A binder for an exposed β-sheet has to cover nonpolar side chains while leaving nearby charges and backbone groups with partners. That was the problem posed by this ATP synthase F1 complex delta/epsilon subunit N-terminal domain-containing protein from Actinomycetaceae. All structures and binding outcomes here came from computational prediction, not experiment.

Target sequence: MSKRLSIEVVNRTSTLWEGEADYVSIPALDGRLGVLPGRQPVLAVLNTGNVEVRGADPGGEVNISVSGGFASVDDDFVTVVVDEGTVI

Starting helical minibinder, 67 residues: DEEKEIVEEILEMILDLAEAAIKNPRKRKRTIKIMKLFIENYGEYFDEDDEAWKELKELLEKLEKLQ

Co-folded model of the target and the binder:
Amino acid sequence: MSKRLSIEVVNRTSTLWEGEADYVSIPALDGRLGVLPGRQPVLAVLNTGNVEVRGADPGGEVNISVSGGFASVDDDFVTVVVDEGTVI
Amino acid sequence: DEEKEIVEEILEMILDLAEAAIKNPRKRKRTIKIMKLFIENYGEYFDEDDEAWKELKELLEKLEKLQ
Repeated sequence: MSKRLSIEVVNRTSTLWEGEADYVSIPALDGRLGVLPGRQPVLAVLNTGNVEVRGADPGGEVNISVSGGFASVDDDFVTVVVDEGTVI
Repeated sequence: DEEKEIVEEILEMILDLAEAAIKNPRKRKRTIKIMKLFIENYGEYFDEDDEAWKELKELLEKLEKLQ
């Protein structure tokens, strides 16, 4: 089994960040959602905040400021679709 | 209410993804999964006659036939 997440953070027109990672923390409306490999499928609505990527390749530790959107987790693939976002 | 408005915005974003996936075969499988998760988790927010909701269902059927 894979111990890595595949992550894509996009807006309508471009990819803001993509890579592999050990863990991602997502600012969901109900509170922060932590994602490790093997998580059951989920779709979460984003709050304003930072997507925090740990063990990232590339980058090591990557933070993406987001406002609005959603995150989808399925089969260790994390897709974050945002209205606005900035790699910090 | 505020939550419903946010969910409606998310639906519009998903419709945009679905339209793009019709044109890009590489995006279809993942987009179909996103659409199904949305229906499962947020389908209760929409009436059967909601136009955007009907469009989601139609695009999902179209994408599944193209897959």

## Trial 1: positions 28 and 41

The binder mutations R28->H and N41->F were predicted to be helpful. On helix 2, N41 had only grazed target L43, whereas phenylalanine lay against target P41, V42 and L43. Position 28 made no lasting contact either way, so the ring was the likelier cause, although binder K29 and R30 also gained contacts. This became the current lead.

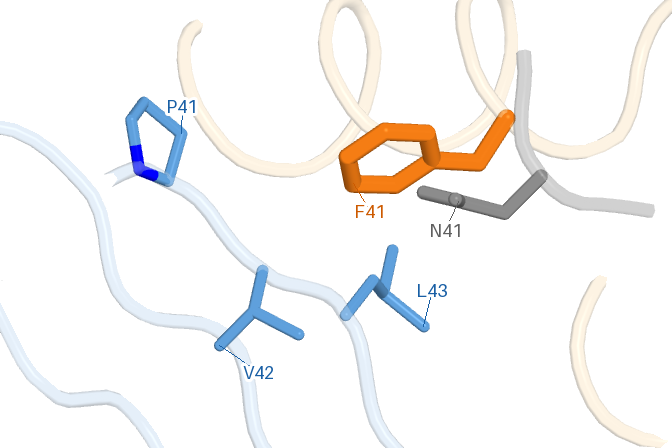
N41->F beside target P41, V42 and L43, with the old side chain gray, the new one orange and target residues blue. The close-ups each come from a single predicted structure, whose polar contacts are dashed; only those that persist from model to model count as bonds in the text.

## Trial 2: positions 13, 17 and 37

With M13->D, L17->F and L37->K, predicted affinity decreased sharply. No reliable complex emerged. M13, on helix 1, had covered target G69, F70, V81 and V82, and binder L37 had covered target P41 through L43. Putting charges against these nonpolar patches was probably costly.

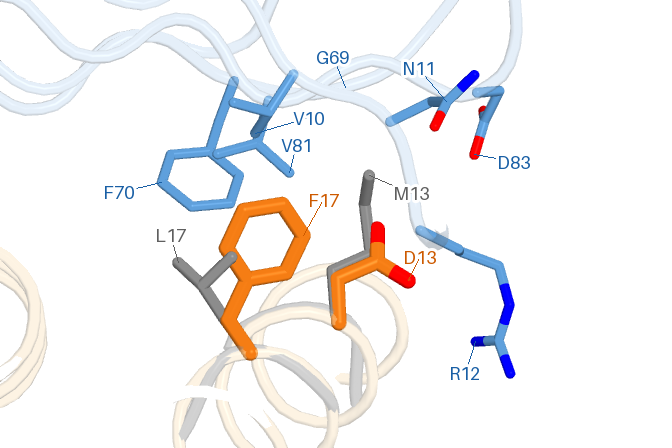
M13->D and L17->F, overlaid on the earlier pose, near target V10, F70 and V81.

## Trial 3: positions 16 and 33

The D16->E, K33->H variant was predicted to bind worse. Glutamate formed a salt bridge with target R12, while histidine exchanged the lysine's bridge to target D75 for a hydrogen bond to neighbouring D74. These contacts did not readily explain the decline.

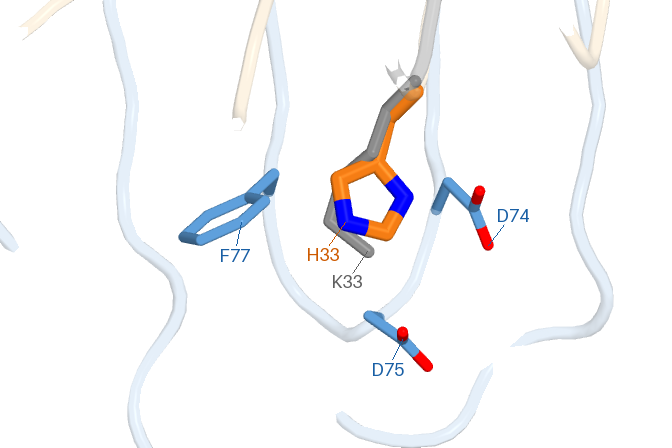
K33->H beside target D74, D75 and F77.

## Trial 4: positions 13 and 37

M13->F with L37->I was predicted to be very harmful, and the binder could not be placed with confidence. Both sites stayed hydrophobic, which suggested a problem of shape: a rigid ring had replaced flexible methionine, and isoleucine branches closer to the backbone than leucine.

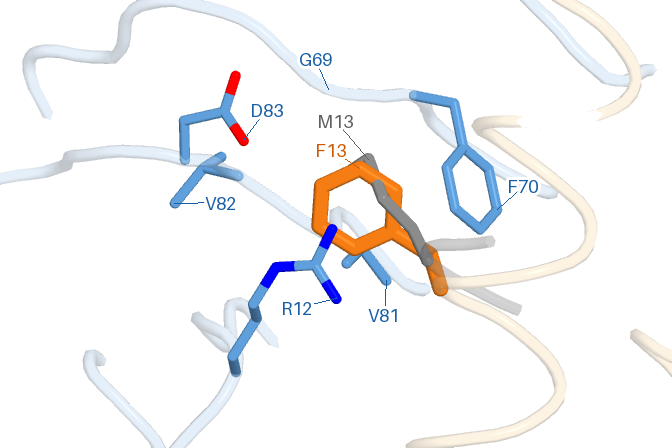
M13->F near target G69, F70, V81 and V82.

## Trial 5: positions 30 and 34

R30->Y and I34->L greatly decreased predicted affinity. From helix 2, R30 had formed a salt bridge with target E8 and hydrogen bonds to target S6, T79 and the backbone of S6 and V78. Tyrosine still touched target E8 and F77 but made none of those bonds. Binder L34 also lost target T79, so either mutation could have contributed.

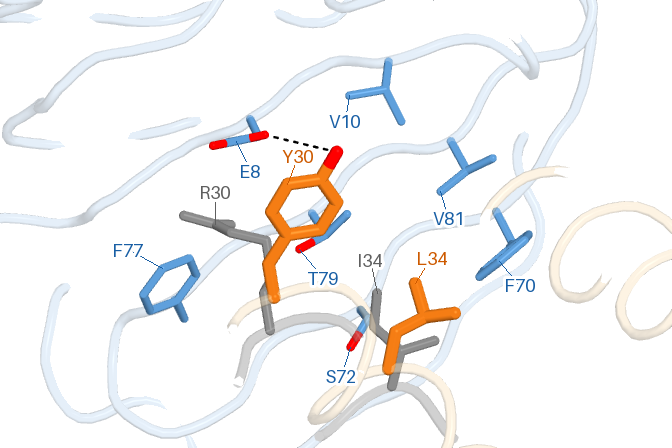
R30->Y and I34->L with target E8, F70, F77 and T79.

## Trial 6: positions 16 and 33

D16->N and K33->I were predicted to be harmless, leaving binding about the same, and were not kept. Asparagine made no lasting contact, and isoleucine rested against target D74. The lysine's salt bridge to target D75 therefore looked dispensable, as solvent-exposed ion pairs often are.

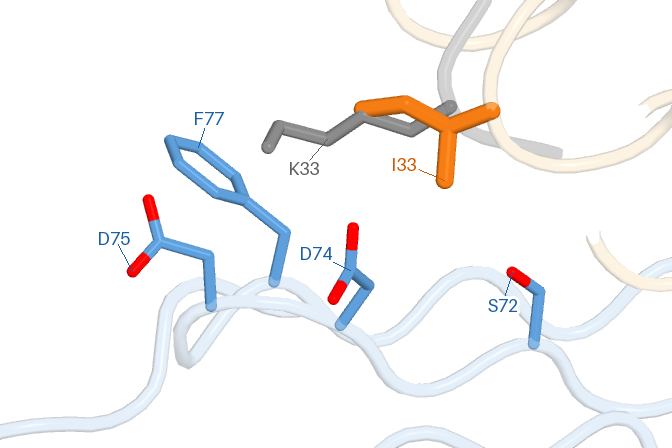
K33->I near target D74, D75 and F77.

## Trial 7: positions 14, 33 and 42

Carrying I14->L, K33->V and Y42->L, the design was predicted to bind much worse. Binder L14 scarcely reached target F70, against which isoleucine had nestled. Valine met target D74, and binder position 42 still only brushed target L43. Binder K29 and L37 lost contacts too, suggesting looser packing along both helices.

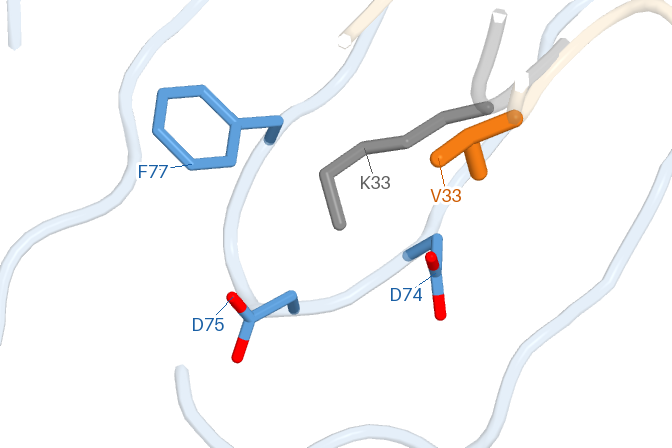
K33->V beside target D74, D75 and F77.

## Trial 8: positions 30 and 37

R30->Q plus L37->I was predicted to be strongly harmful. Glutamine kept a hydrogen bond to target T79 but, being shorter and neutral, lacked arginine's other polar links. Isoleucine touched target L43 and D74 while letting go of P41 and V42. Both losses plausibly mattered.

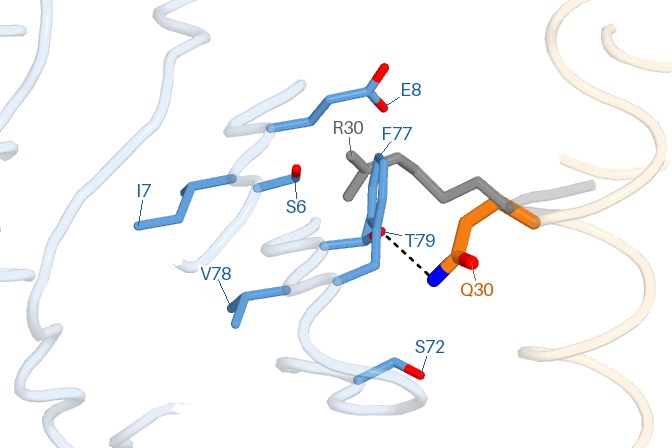
R30->Q among target S6, E8, F77 and T79.

## Trial 9: positions 16, 30 and 42

After D16->Q, R30->K and Y42->E, predicted affinity decreased steeply. Glutamine leaned on target R12, and glutamate found no steady partner. Lysine preserved the salt bridge to target E8 but none of arginine's hydrogen bonds. Charge alone thus seemed insufficient, though the accompanying mutations clouded that reading.

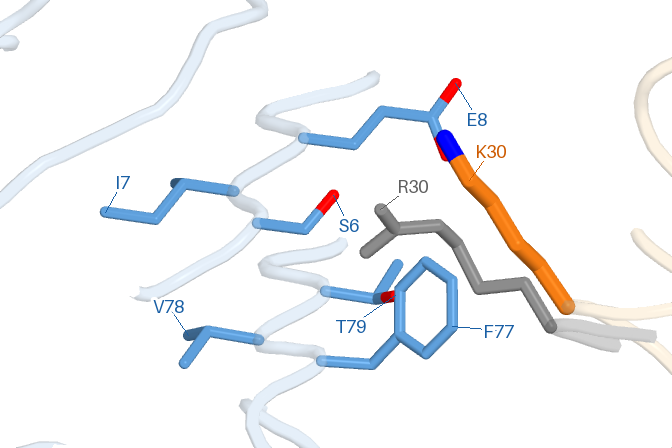
R30->K with target S6, E8, V78 and T79.

## Trial 10: positions 10, 26 and 30

Together, I10->H, R26->H and R30->L were predicted to be very harmful. No dependable pose was found. Leucine could not supply arginine's polar bonds, and histidine was probably a poorer partner than isoleucine for target F70. Binder R26 had only skimmed target E18.

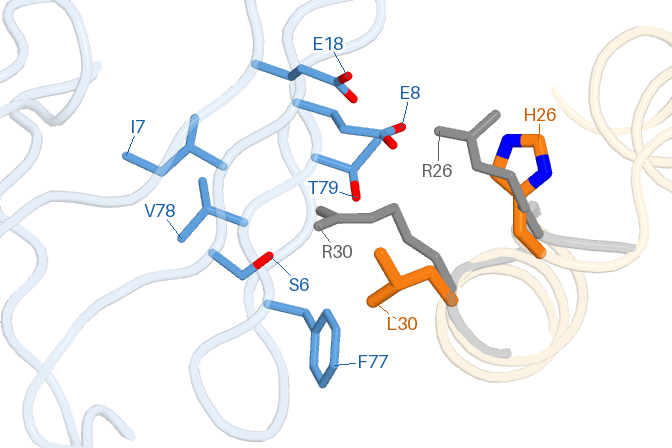
R30->L and R26->H, overlaid on the earlier pose, near target E8, E18 and F77.

## Trial 11: positions 34 and 38

The I34->H, F38->K variant was predicted to bind far worse, and its placement was uncertain. The original side chains had covered target F70, T79 and L43, so polar replacements probably paid for shedding water without finding suitable partners.

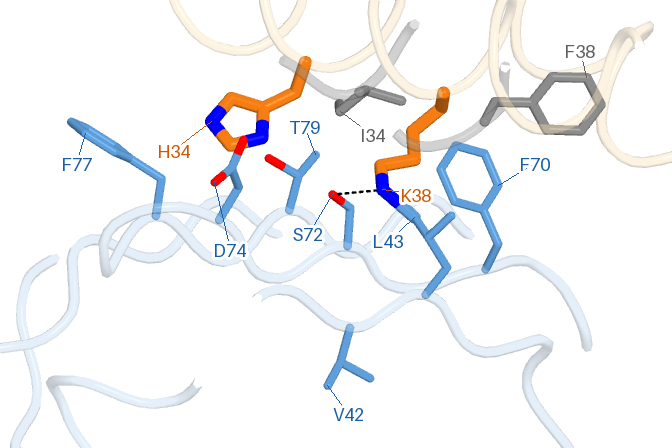
I34->H and F38->K near target L43, F70 and T79.

## Trial 12: positions 6, 14 and 29

I6->E, I14->L and K29->H decreased predicted affinity. Glutamate lay against target L29 and V45, nonpolar company for a charge. Leucine again drew back from target F70, and histidine lost the lysine's contact with target F77. Any of these might have been responsible.

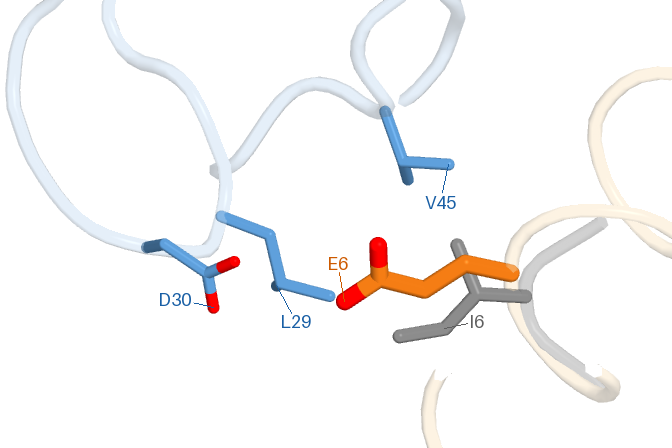
I6->E near target L29 and V45, with the old binder overlaid on the new pose.

## Trial 13: positions 13, 33 and 38

Combining M13->S, K33->Y and F38->E was predicted to be severely harmful. Without a trustworthy complex, the explanation was tentative: serine was probably too small to fill methionine's place by target F70 and V81, and glutamate ill suited to target L43.

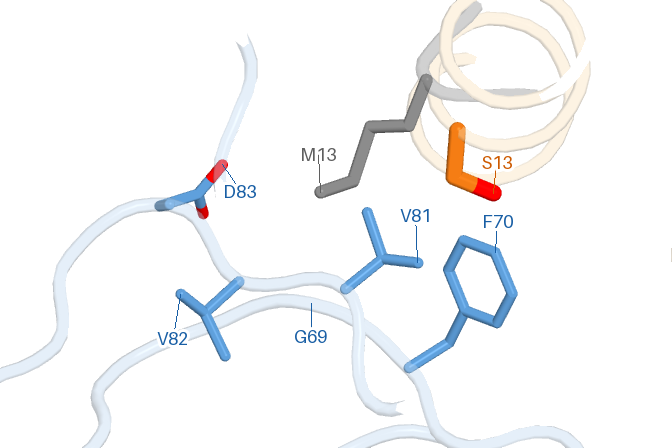
M13->S, overlaid on the earlier pose, beside target G69, F70, V81 and V82.

## Trial 14: positions 30 and 37

With R30->H and L37->I, the design was predicted to bind much worse. It found no convincing position on the target. Histidine was likely too short to reproduce arginine's network, although L37->I had also accompanied a large decline each time it appeared.

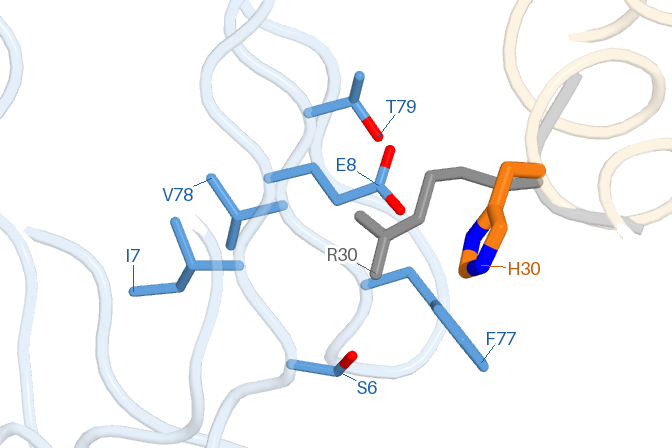
R30->H, overlaid on the earlier pose, near target S6, E8 and T79.

## Trial 15: positions 9 and 34

E9->K and I34->V increased predicted affinity. On helix 1, lysine formed a salt bridge with target D83, where glutamate had lacked a partner. The smaller valine retained target F70 and T79 and added S72. Better charge pairing, an easier fit or both apparently outweighed binder F41 slipping off target P41. Both mutations entered the current lead.

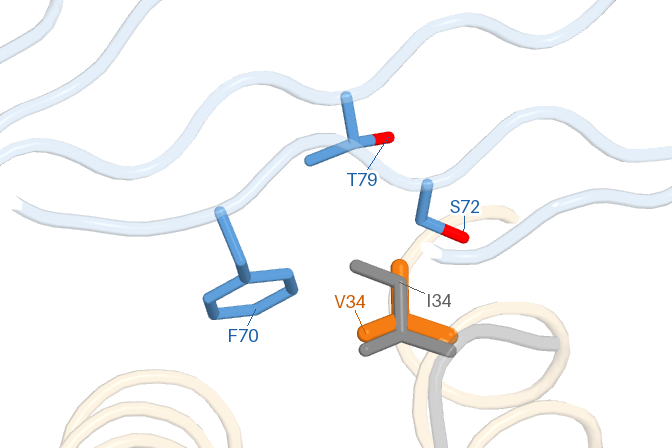
I34->V against target F70, S72 and T79.

## Trial 16: positions 2, 33 and 37

E2->I, K33->L and L37->N were predicted to be helpful. Binder L37 had rested on target P41, but asparagine hydrogen-bonded to target S72 and the backbone of target V42 and V73. A small neutral amide apparently suited these groups, which leucine and isoleucine could not satisfy and the long, charged lysine probably fitted poorly. Binder L33 kept target F77 without the bridge to D75, and binder I2 merely grazed target V45. All three mutations were carried forward, their contributions unseparated.

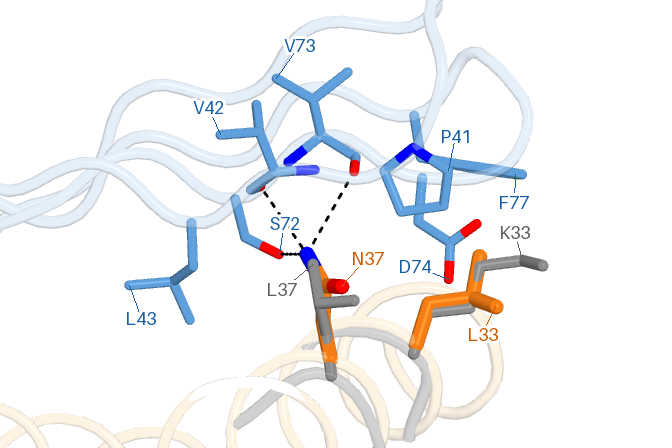
L37->N and K33->L with target V42, S72, V73 and F77.

## Trial 17: positions 30 and 41

The R30->L, F41->H variant was predicted to bind worse than the current lead. Histidine stayed against target P41 and V42 and added a hydrogen bond to that proline's backbone. Leucine touched target E8 and F77 but forfeited arginine's polar network, probably the larger effect.

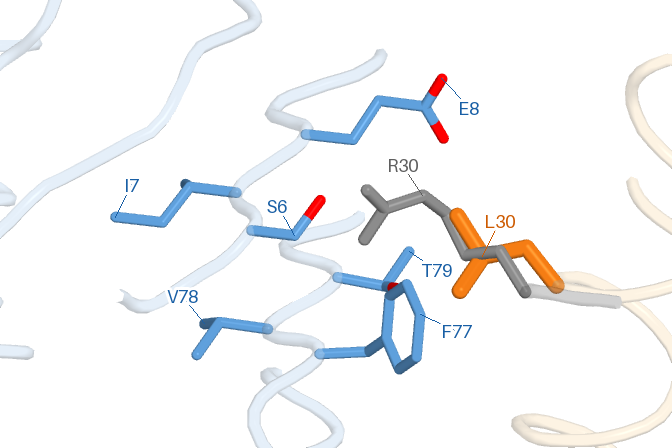
R30->L among target S6, E8, F77 and T79.

## The resulting design

The best design came from trial 16 and carried E2->I, E9->K, R28->H, K33->L, I34->V, L37->N and N41->F. It was predicted to bind far better than the start, with a confidently modelled interface.

Final sequence: DIEKEIVEKILEMILDLAEAAIKNPRKHKRTILVMKNFIEFYGEYFDEDDEAWKELKELLEKLEKLQ

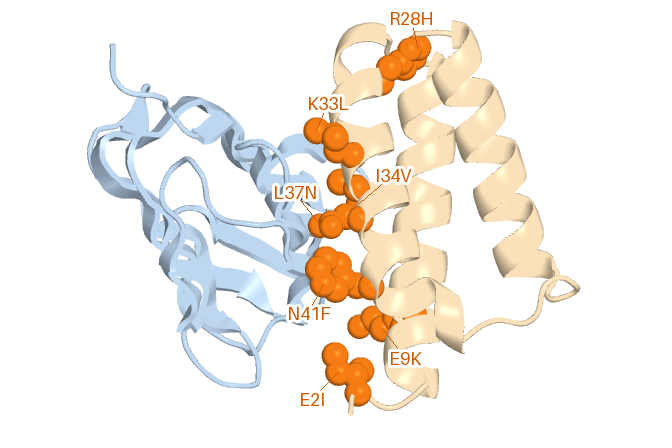
The final complex, with the target pale blue, the binder pale orange and side chains that differ from the start as orange spheres.

The predictions favored a hydrophobic core, with binder I10, M13 and I14 around target F70, a compact valine at binder position 34, and aromatic F38 and F41 over target P41 through L43. They also favored well-placed polar groups on the binder: R30 for target S6, E8, V78 and T79, N37 for target S72 and nearby backbone, and K9 opposite target D83. Binder position 33 needed no charge. They disfavored designs that replaced the binder's R30 or M13, put charges at its position 38, or carried I14->L or L37->I, although none of these mutations was tried alone.